# A nanobody against a helical face of a DNA-binding protein

The binder covered a mostly helical stretch of its target, a DNA-binding protein. This surface ran from a charged, largely acidic end, through aliphatic side chains, to a glutamate in the adjoining loop.

Target sequence: MTVNRKELARRIAHTGGYNIGDVERILEIYEDVVVTALLSGEEIKHGKLHKIILQELPVKKAFDGLNKKYFVREAKRVPKYKPLTRITDIELPAKEE

Starting nanobody (VHH, 121 residues): QVQLVESGGGSVQAGGSLRLSCAASGVKGRLYAMGWFRQAPGKQREFVAAITSRHAVIYYADSVKGRFTITRDNAKNTMYLQMDSLKPEDTAVYYCNALEEGRGGGLKSYWGQGTQVTVSS

Predicted structure:
């Protein structure tokens, strides 16, 4: 089972006594704010849940094993999620089969 | 396929104003966001401003805050950049950027050909 944005909004609204529609809107705006910050070259730190960094990928000569060819990958920056302590410290029992 | 056409570039003296437009056509899905980048000779392309469609979230580079205003006409899929108090440092080719949202929520980036802005001292 996966908790999606709508279900997150419902749980936040229920716990905090907020209108669920308002919370849905806040979470949608949050996504836009994160995207526009990243477009501007800024990084994100969301409390102790996660950060989003802009990782540099340098120019690289690489081998494509499927096509048996070398190619040149241009330098660029890409977003990368990094979990922080609230996530990294979670341990669950292994599933049993 | 999304096509972007910029217009409104030109030459002005420092302190002047220009208004750039970017018209998007061939949009099958939804444009999630549109924005402006610029590139001066010998420099990397840099972010100027962006606006999102649904909530109109706007963000400006620090270098243009208070001088530039981005707006969008969602009905026409057209974006505008009003540039006031122009400085010689604003001289660059200005590129329109659009992010089209696909069925899975993924974003595909499109670029215009650019429009020249030249600011003389």
């Amino acid at each position: 089972m996966t908790v999606n944005r709508k279900e997150l909004a419902r749980r936040i609204a229920h716990t905090g006594g907020y209108n669920i529609g308002d919370v849905e809107r806040i979470l949608e705006i949050y996504e836009d704010v994160v995207v526009t910050a990243l477009l501007s070259g800024e990084e994100i730190k969301h409390g102790k849940l996660h950060k989003i960094i802009l990782q540099e990928l340098p120019v690289k000569k690489a081998f494509d094993g499927l096509n048996k060819k070398y190619f040149v990958r241009e330098a660029k920056r890409v977003p990368k999620y990094k979990p922080l302590t609230r996530i990294t410290d979670i341990e669950l029992p292994a599933k049993e089969e | 396929q999304v096509q972007l056409v910029e217009s409104g570039g030109g030459s002005v003296q420092a302190g002047g104003s220009l208004r750039l437009s970017c018209a998007a056509s061939g949009v099958k899905g939804r444009l999630y966001a549109m924005g402006w980048f610029r590139q001066a000779p010998g420099k990397q392309r840099e972010f100027v401003a962006a606006i999102t469609s649904r909530h109109a979230v706007i963000y400006y580079a620090d270098s243009v805050k208070g001088r530039f205003t981005i707006t969008r006409d969602n009905a026409k899929n057209t974006m505008y950049l009003q540039m006031d108090s122009l400085k010689p440092e604003d001289t660059a080719v200005y590129y329109c950027n659009a992010l089209e949202e696909g069925r899975g929520g993924g974003l595909k980036s499109y670029w215009g050909q650019g429009t020249q802005v030249t600011v003389s001292s």

Residues are numbered sequentially along each chain, without an antibody numbering scheme. All structures and binding outcomes were computed, not measured. Each trial applied swaps to the parent sequence, the best design up to that point, and was ranked against it.

## CDR2 and its neighbours along the helix

Trial 1, Thr52His/Arg54Phe/Leu99Pro, ranked far worse. In the parent's CDR2, Thr52 hydrogen-bonded to target Asp32 and Arg54 formed a salt bridge with target Glu28, while Leu99 in CDR3 grazed target Leu39. The variant could not be placed reliably, so losing those polar partners was only a possible cause.

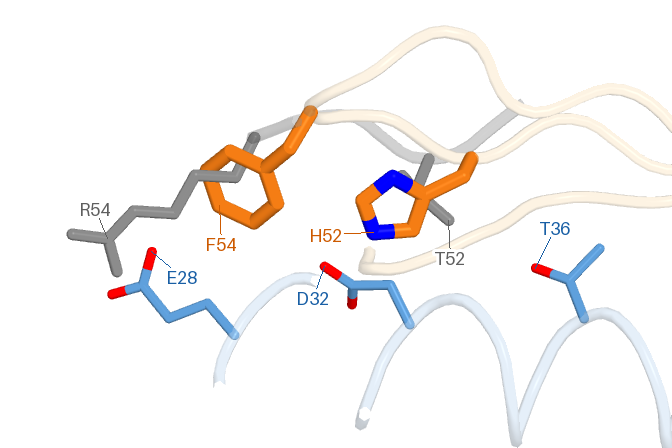
Thr52His and Arg54Phe near target Glu28, Asp32 and Thr36, with old side chains gray, new ones orange and target residues blue. These views use one predicted model apiece and draw its polar contacts as dashes; only those that persist from model to model count as bonds in the text.

In trial 2, Ala33Ile/His55Tyr left the ranking about the same. Ile33 in CDR1 reached target Val35 and Leu39, where alanine had made no lasting contact. Tyr55 reproduced histidine's role, lying against target Arg25, Glu28 and Ile29 and hydrogen-bonding to Glu28. The added hydrophobic contact brought no evident gain.

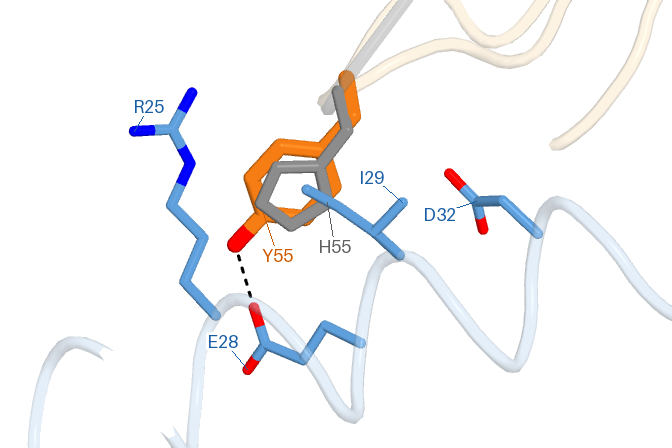
His55Tyr beside target Arg25, Glu28, Ile29 and Asp32.

Tyr32Thr/Tyr59His/Leu99Trp, trial 3, ranked far worse and gave no dependable binding geometry. Tyr32 in CDR1 had hydrogen-bonded to target Asp32 and rested against Val35, and Tyr59 in CDR2 had touched target Ser40 and hydrogen-bonded to Glu42. The shorter replacements may have fallen short of these partners, or tryptophan may have been too bulky.

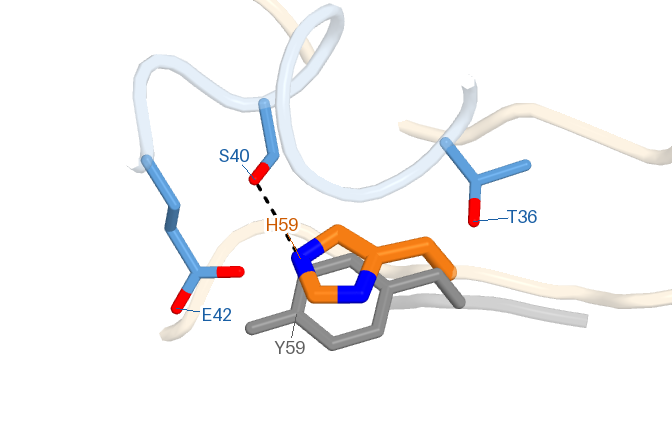
Tyr59His near target Thr36, Ser40 and Glu42.

Trial 4 combined Tyr32Met/Arg54Asn/His55Ser and ranked far worse. It replaced the side chains behind a hydrogen bond to target Asp32 and both the salt bridge and the hydrogen bond to Glu28. The modelled complex was too uncertain to show new contacts, but the acidic patch plausibly lost too many partners.

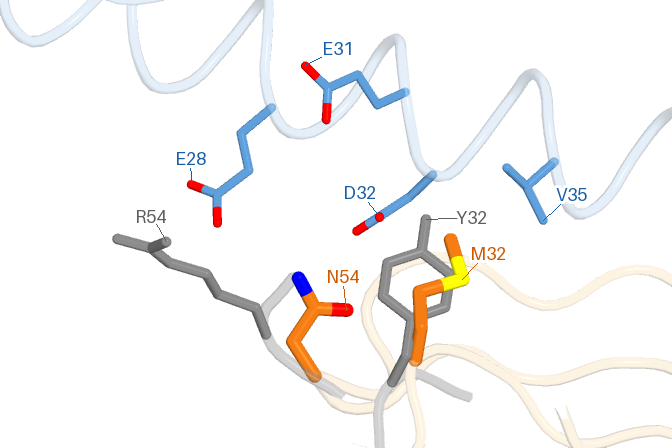
Tyr32Met and Arg54Asn with target Glu28, Glu31, Asp32 and Val35.

With Thr52Ala/Tyr59Phe, trial 5 ranked worse. Each swap removed a hydroxyl: Ala52 still touched target Asp32, and Phe59 lay against target Thr36, Ser40 and Glu42, but neither made a hydrogen bond. The binder's Arg54 moved its salt bridging from Glu28 to Glu31 and Asp32, apparently without making up the loss.

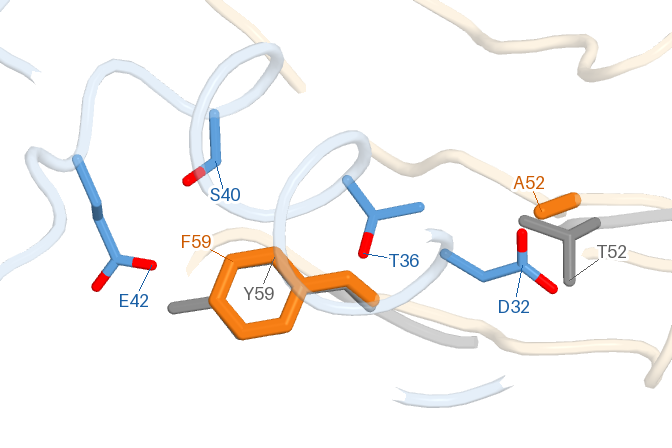
Thr52Ala and Tyr59Phe near target Asp32, Thr36, Ser40 and Glu42.

Trial 6, Val57Lys/Tyr59Met, ranked far worse, and its position on the target was unresolved. Val57 in CDR2 had fitted against target Asp32 and Val33, a spot that may not suit a long, charged side chain. Methionine also lacked the hydroxyl that Tyr59 had offered to target Glu42.

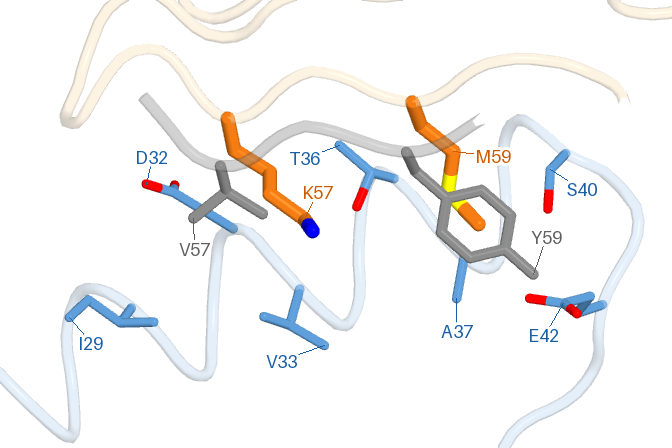
Val57Lys and Tyr59Met along target Asp32, Val33, Ser40 and Glu42.

For trial 7, Tyr32Leu/Thr52Ser/Leu99Glu gave a design that ranked far worse. Leucine could not replace Tyr32's hydrogen bond to target Asp32, serine kept Thr52's hydroxyl but not its methyl group, and glutamate brought charge to a position beside target Leu39. Without a trustworthy complex, these effects could not be separated.

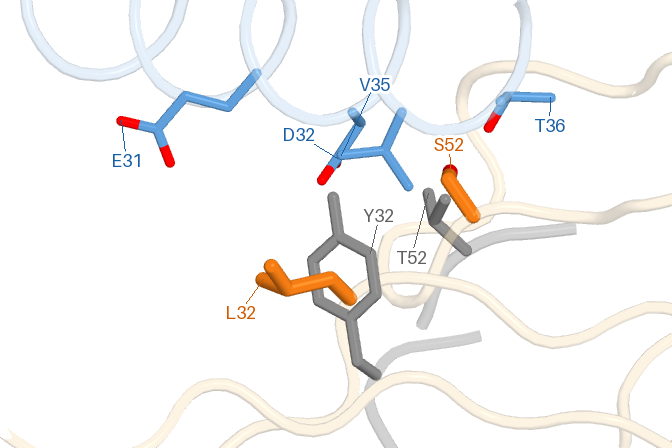
Tyr32Leu and Thr52Ser near target Glu31, Asp32, Val35 and Thr36.

Trial 8 introduced Thr52Tyr/Arg54Ala/His55Asn and ranked far worse, again without a credible docked arrangement. Alanine removed the charge that had paired with target Glu28, asparagine offered less surface than histidine to Arg25 and Ile29, and tyrosine may have crowded the space beside Asp32.

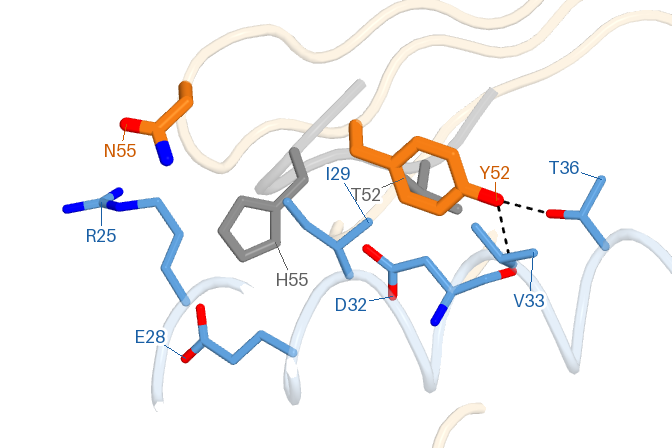
Thr52Tyr and His55Asn near target Arg25, Glu28, Ile29 and Asp32.

## Around target Glu28 and Glu42

Ala50Asn/His55Tyr, trial 9, ranked level with the parent sequence. Position 50 in CDR2 only brushed target Thr36 and Leu39, whether it held alanine or asparagine. Tyr55 again preserved histidine's contacts, including the hydrogen bond to target Glu28, suggesting that either ring suited this site.

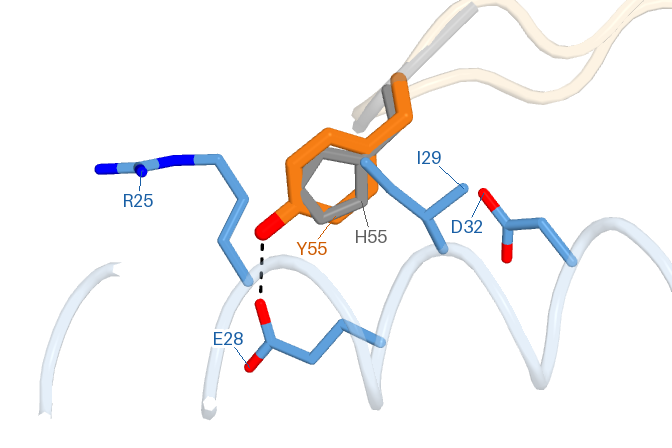
His55Tyr with target Arg25, Glu28, Ile29 and Asp32.

Trial 10, His55Met/Tyr59Lys, ranked better and became the parent sequence. Lys59 replaced tyrosine's hydrogen bond to target Glu42 with a salt bridge and lay along Thr36 and Ser40. Met55 lost the hydrogen bond to target Glu28 but kept the surrounding contacts and reached Asp32. The binder's Leu99 also settled against target Leu39, and its Arg54 no longer sat near the like-charged target Arg5. That separation had occurred in trials 2 and 9 without benefit, so the new charge pair was a likelier explanation, although neither swap was tested alone.

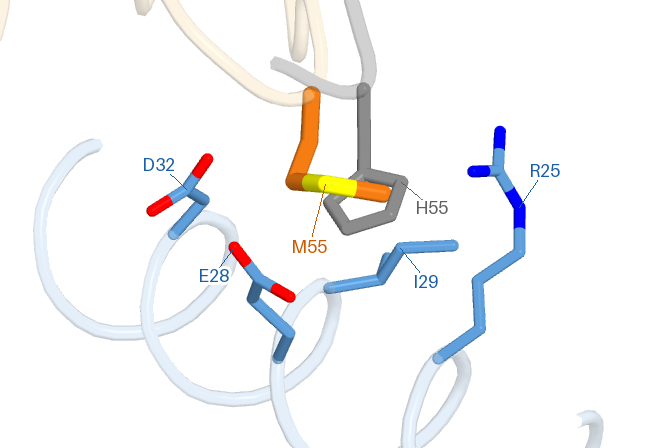
His55Met beside target Arg25, Glu28, Ile29 and Asp32.

In trial 11, Arg30Ile/Ala33Ile/Met55Tyr ranked better, and all three swaps were carried forward with Lys59. Ile33 added contact with target Val35 and Leu39, and Tyr55 restored the hydrogen bond to Glu28 while giving up methionine's contact with Asp32. Position 30 in CDR1 had no persistent target contact before or after. Ile33 and Tyr55 together had made no difference in trial 2, so the gain may have depended on Lys59 or on an indirect effect of Ile30.

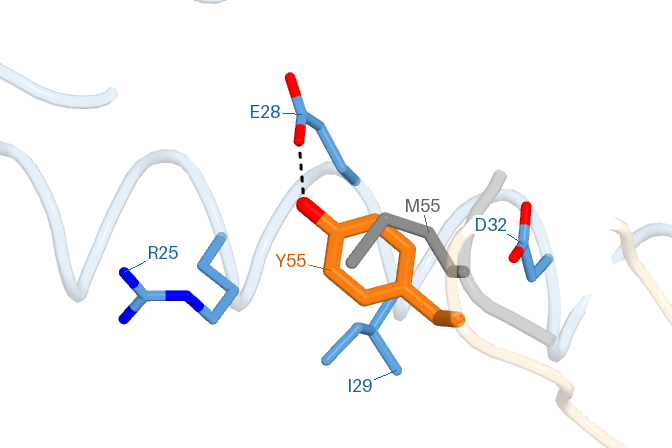
Met55Tyr against target Arg25, Glu28, Ile29 and Asp32.

## CDR1 and the middle of the helix

Trial 12, Tyr32Met/Ile33Leu, ranked worse than this new parent. Met32 only skimmed target Asp32, losing tyrosine's hydrogen bond and its contact with Val35. Leu33 kept target Leu39 but also let go of Val35, and the binder's Leu99 lost its hold on Leu39. Thinner coverage of the hydrophobic patch probably contributed.

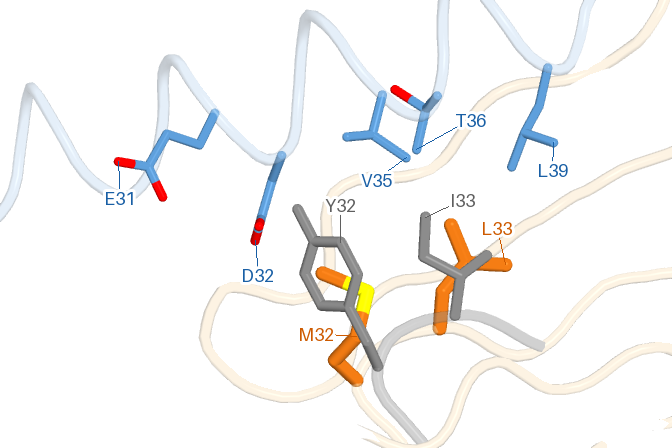
Tyr32Met and Ile33Leu near target Asp32, Val35 and Leu39.

Tyr32Arg/Ile33Leu ranked worse in trial 13. Arg32 formed a salt bridge with target Asp32, but neither swapped residue reached Val35, and the binder's Leu99 again slipped from target Leu39. Complementary charge seemed insufficient to offset the lost nonpolar contact.

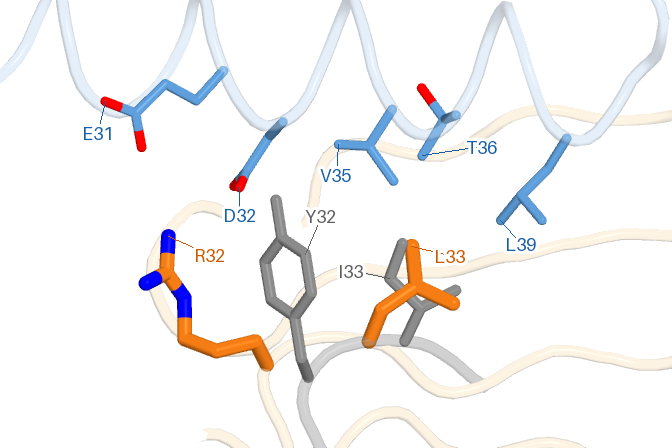
Tyr32Arg and Ile33Leu near target Asp32, Val35 and Leu39.

Trial 14 paired Tyr32Glu/Ile33Leu and ranked far worse. Glu32 made no stable target contact, while the binder's Leu33 and Leu99 behaved as in the previous two trials. Those variants differed from this one only at position 32, so the extra drop traced to glutamate, probably through repulsion from target Asp32 and nearby Glu31.

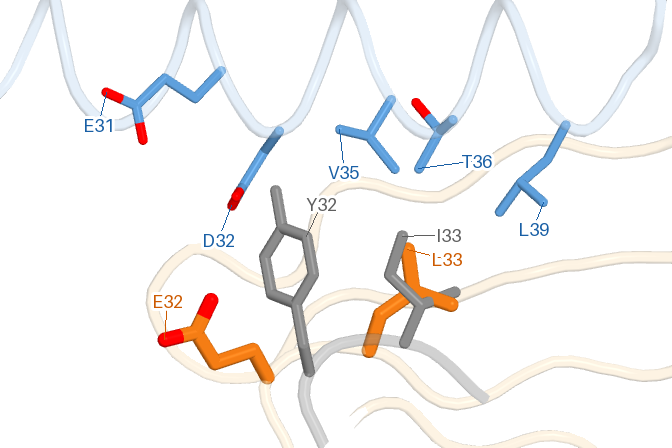
Tyr32Glu and Ile33Leu with target Glu31, Asp32, Val35 and Leu39.

## Position 55 and the charged end of the helix

Trial 15, Tyr55Arg/Leu99Ile, ranked far worse. Arg55 formed a salt bridge with target Glu28 and still touched Ile29, but lost tyrosine's contact with Arg25. The binder's Arg54 lost its own bridge to Glu28, suggesting that the adjacent arginines competed. Ile99 kept the contact with target Leu39, so the visible disruption centred on CDR2.

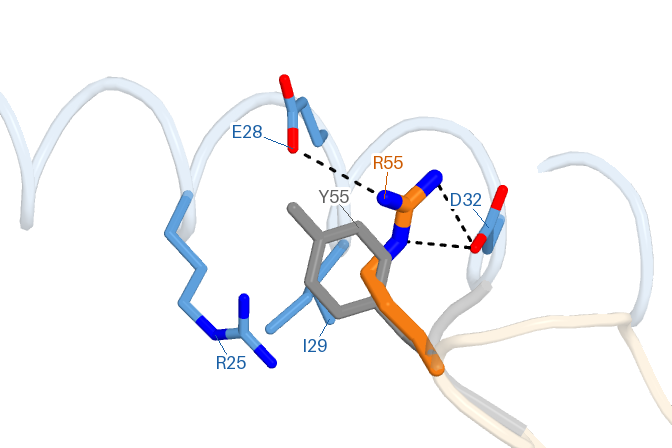
Tyr55Arg near target Arg25, Glu28, Ile29 and Asp32.

With Tyr32Arg/Tyr55Glu/Val57His, trial 16 ranked worse. Arg32 and Glu55 formed salt bridges with target Asp32 and Arg25, respectively, but gave up the tyrosines' contacts with Val35 and Glu28. His57 touched target Val33 and Thr36 instead of Val33 and Asp32. Elsewhere in the binder, Thr52 lost its hydrogen bond, Ile33 and Leu99 left target Leu39, and Arg54 approached the like-charged target Arg25. These changes apparently outweighed the salt bridges and a new contact between binder Leu107 and target Val35.

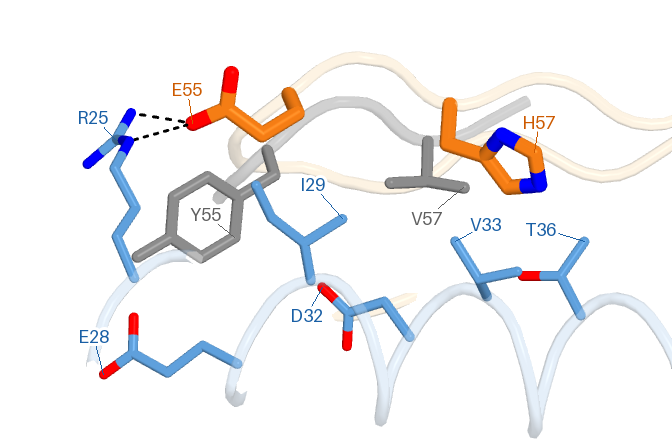
Tyr55Glu and Val57His along target Arg25, Ile29, Val33 and Thr36.

Trial 17, Tyr32Arg/Ile33Glu/Tyr55Ile, ranked far worse and yielded no reliable model of the complex. It removed the tyrosines that had hydrogen-bonded to target Asp32 and Glu28, and put a carboxylate where Ile33 had met Val35 and Leu39. A charge against that nonpolar patch was one plausible cause.

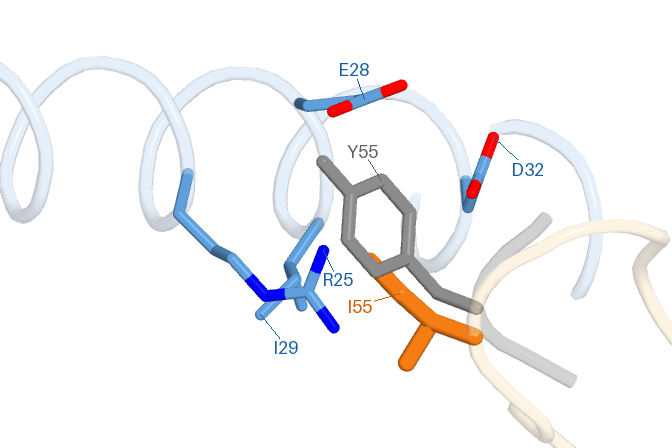
Tyr55Ile near target Arg25, Glu28, Ile29 and Asp32.

## The interface as a whole

The best design came from trial 11 and differed from the start by Arg30Ile/Ala33Ile/His55Tyr/Tyr59Lys. It ranked far better than the starting nanobody, with moderate confidence in its predicted interface.

Final sequence: QVQLVESGGGSVQAGGSLRLSCAASGVKGILYIMGWFRQAPGKQREFVAAITSRYAVIKYADSVKGRFTITRDNAKNTMYLQMDSLKPEDTAVYYCNALEEGRGGGLKSYWGQGTQVTVSS

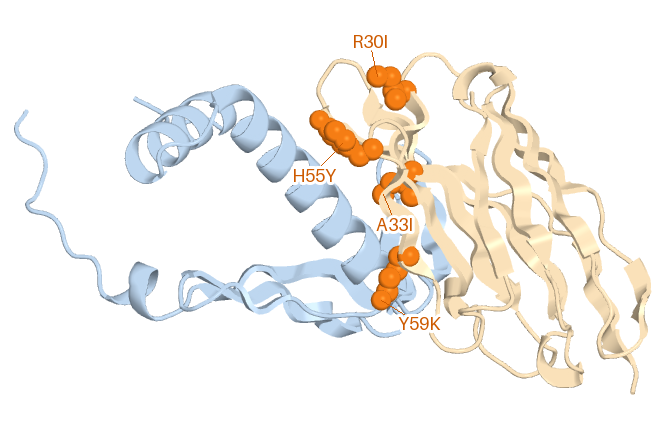
The whole final complex, with the target pale blue, the binder pale orange and side chains that differ from the start as orange spheres.

Along the acidic stretch, the predictions favored hydrogen-bond donors with nonpolar bulk: binder Tyr32 and Thr52 at target Asp32, and Tyr55 over target Arg25, Glu28 and Ile29, where histidine and methionine also appeared acceptable. They favored positive charges at either end of the site, with binder Arg54 facing target Glu28 and Lys59 facing Glu42.

Between those ends, the preferred design was hydrophobic. Binder Val57 met target Val33, Ile33 covered target Val35 and Leu39, Leu99 joined it at Leu39, and the unchanged framework residue Phe47 lay against target Leu39 and Ser40.

Because swaps were made in groups, most single-position preferences remained inferences. The predictions argued against an acidic residue at binder position 32, a second arginine beside Arg54, removing hydrogen-bond donors without a compensating contact, and salt bridges gained at the cost of covering target Val35 and Leu39.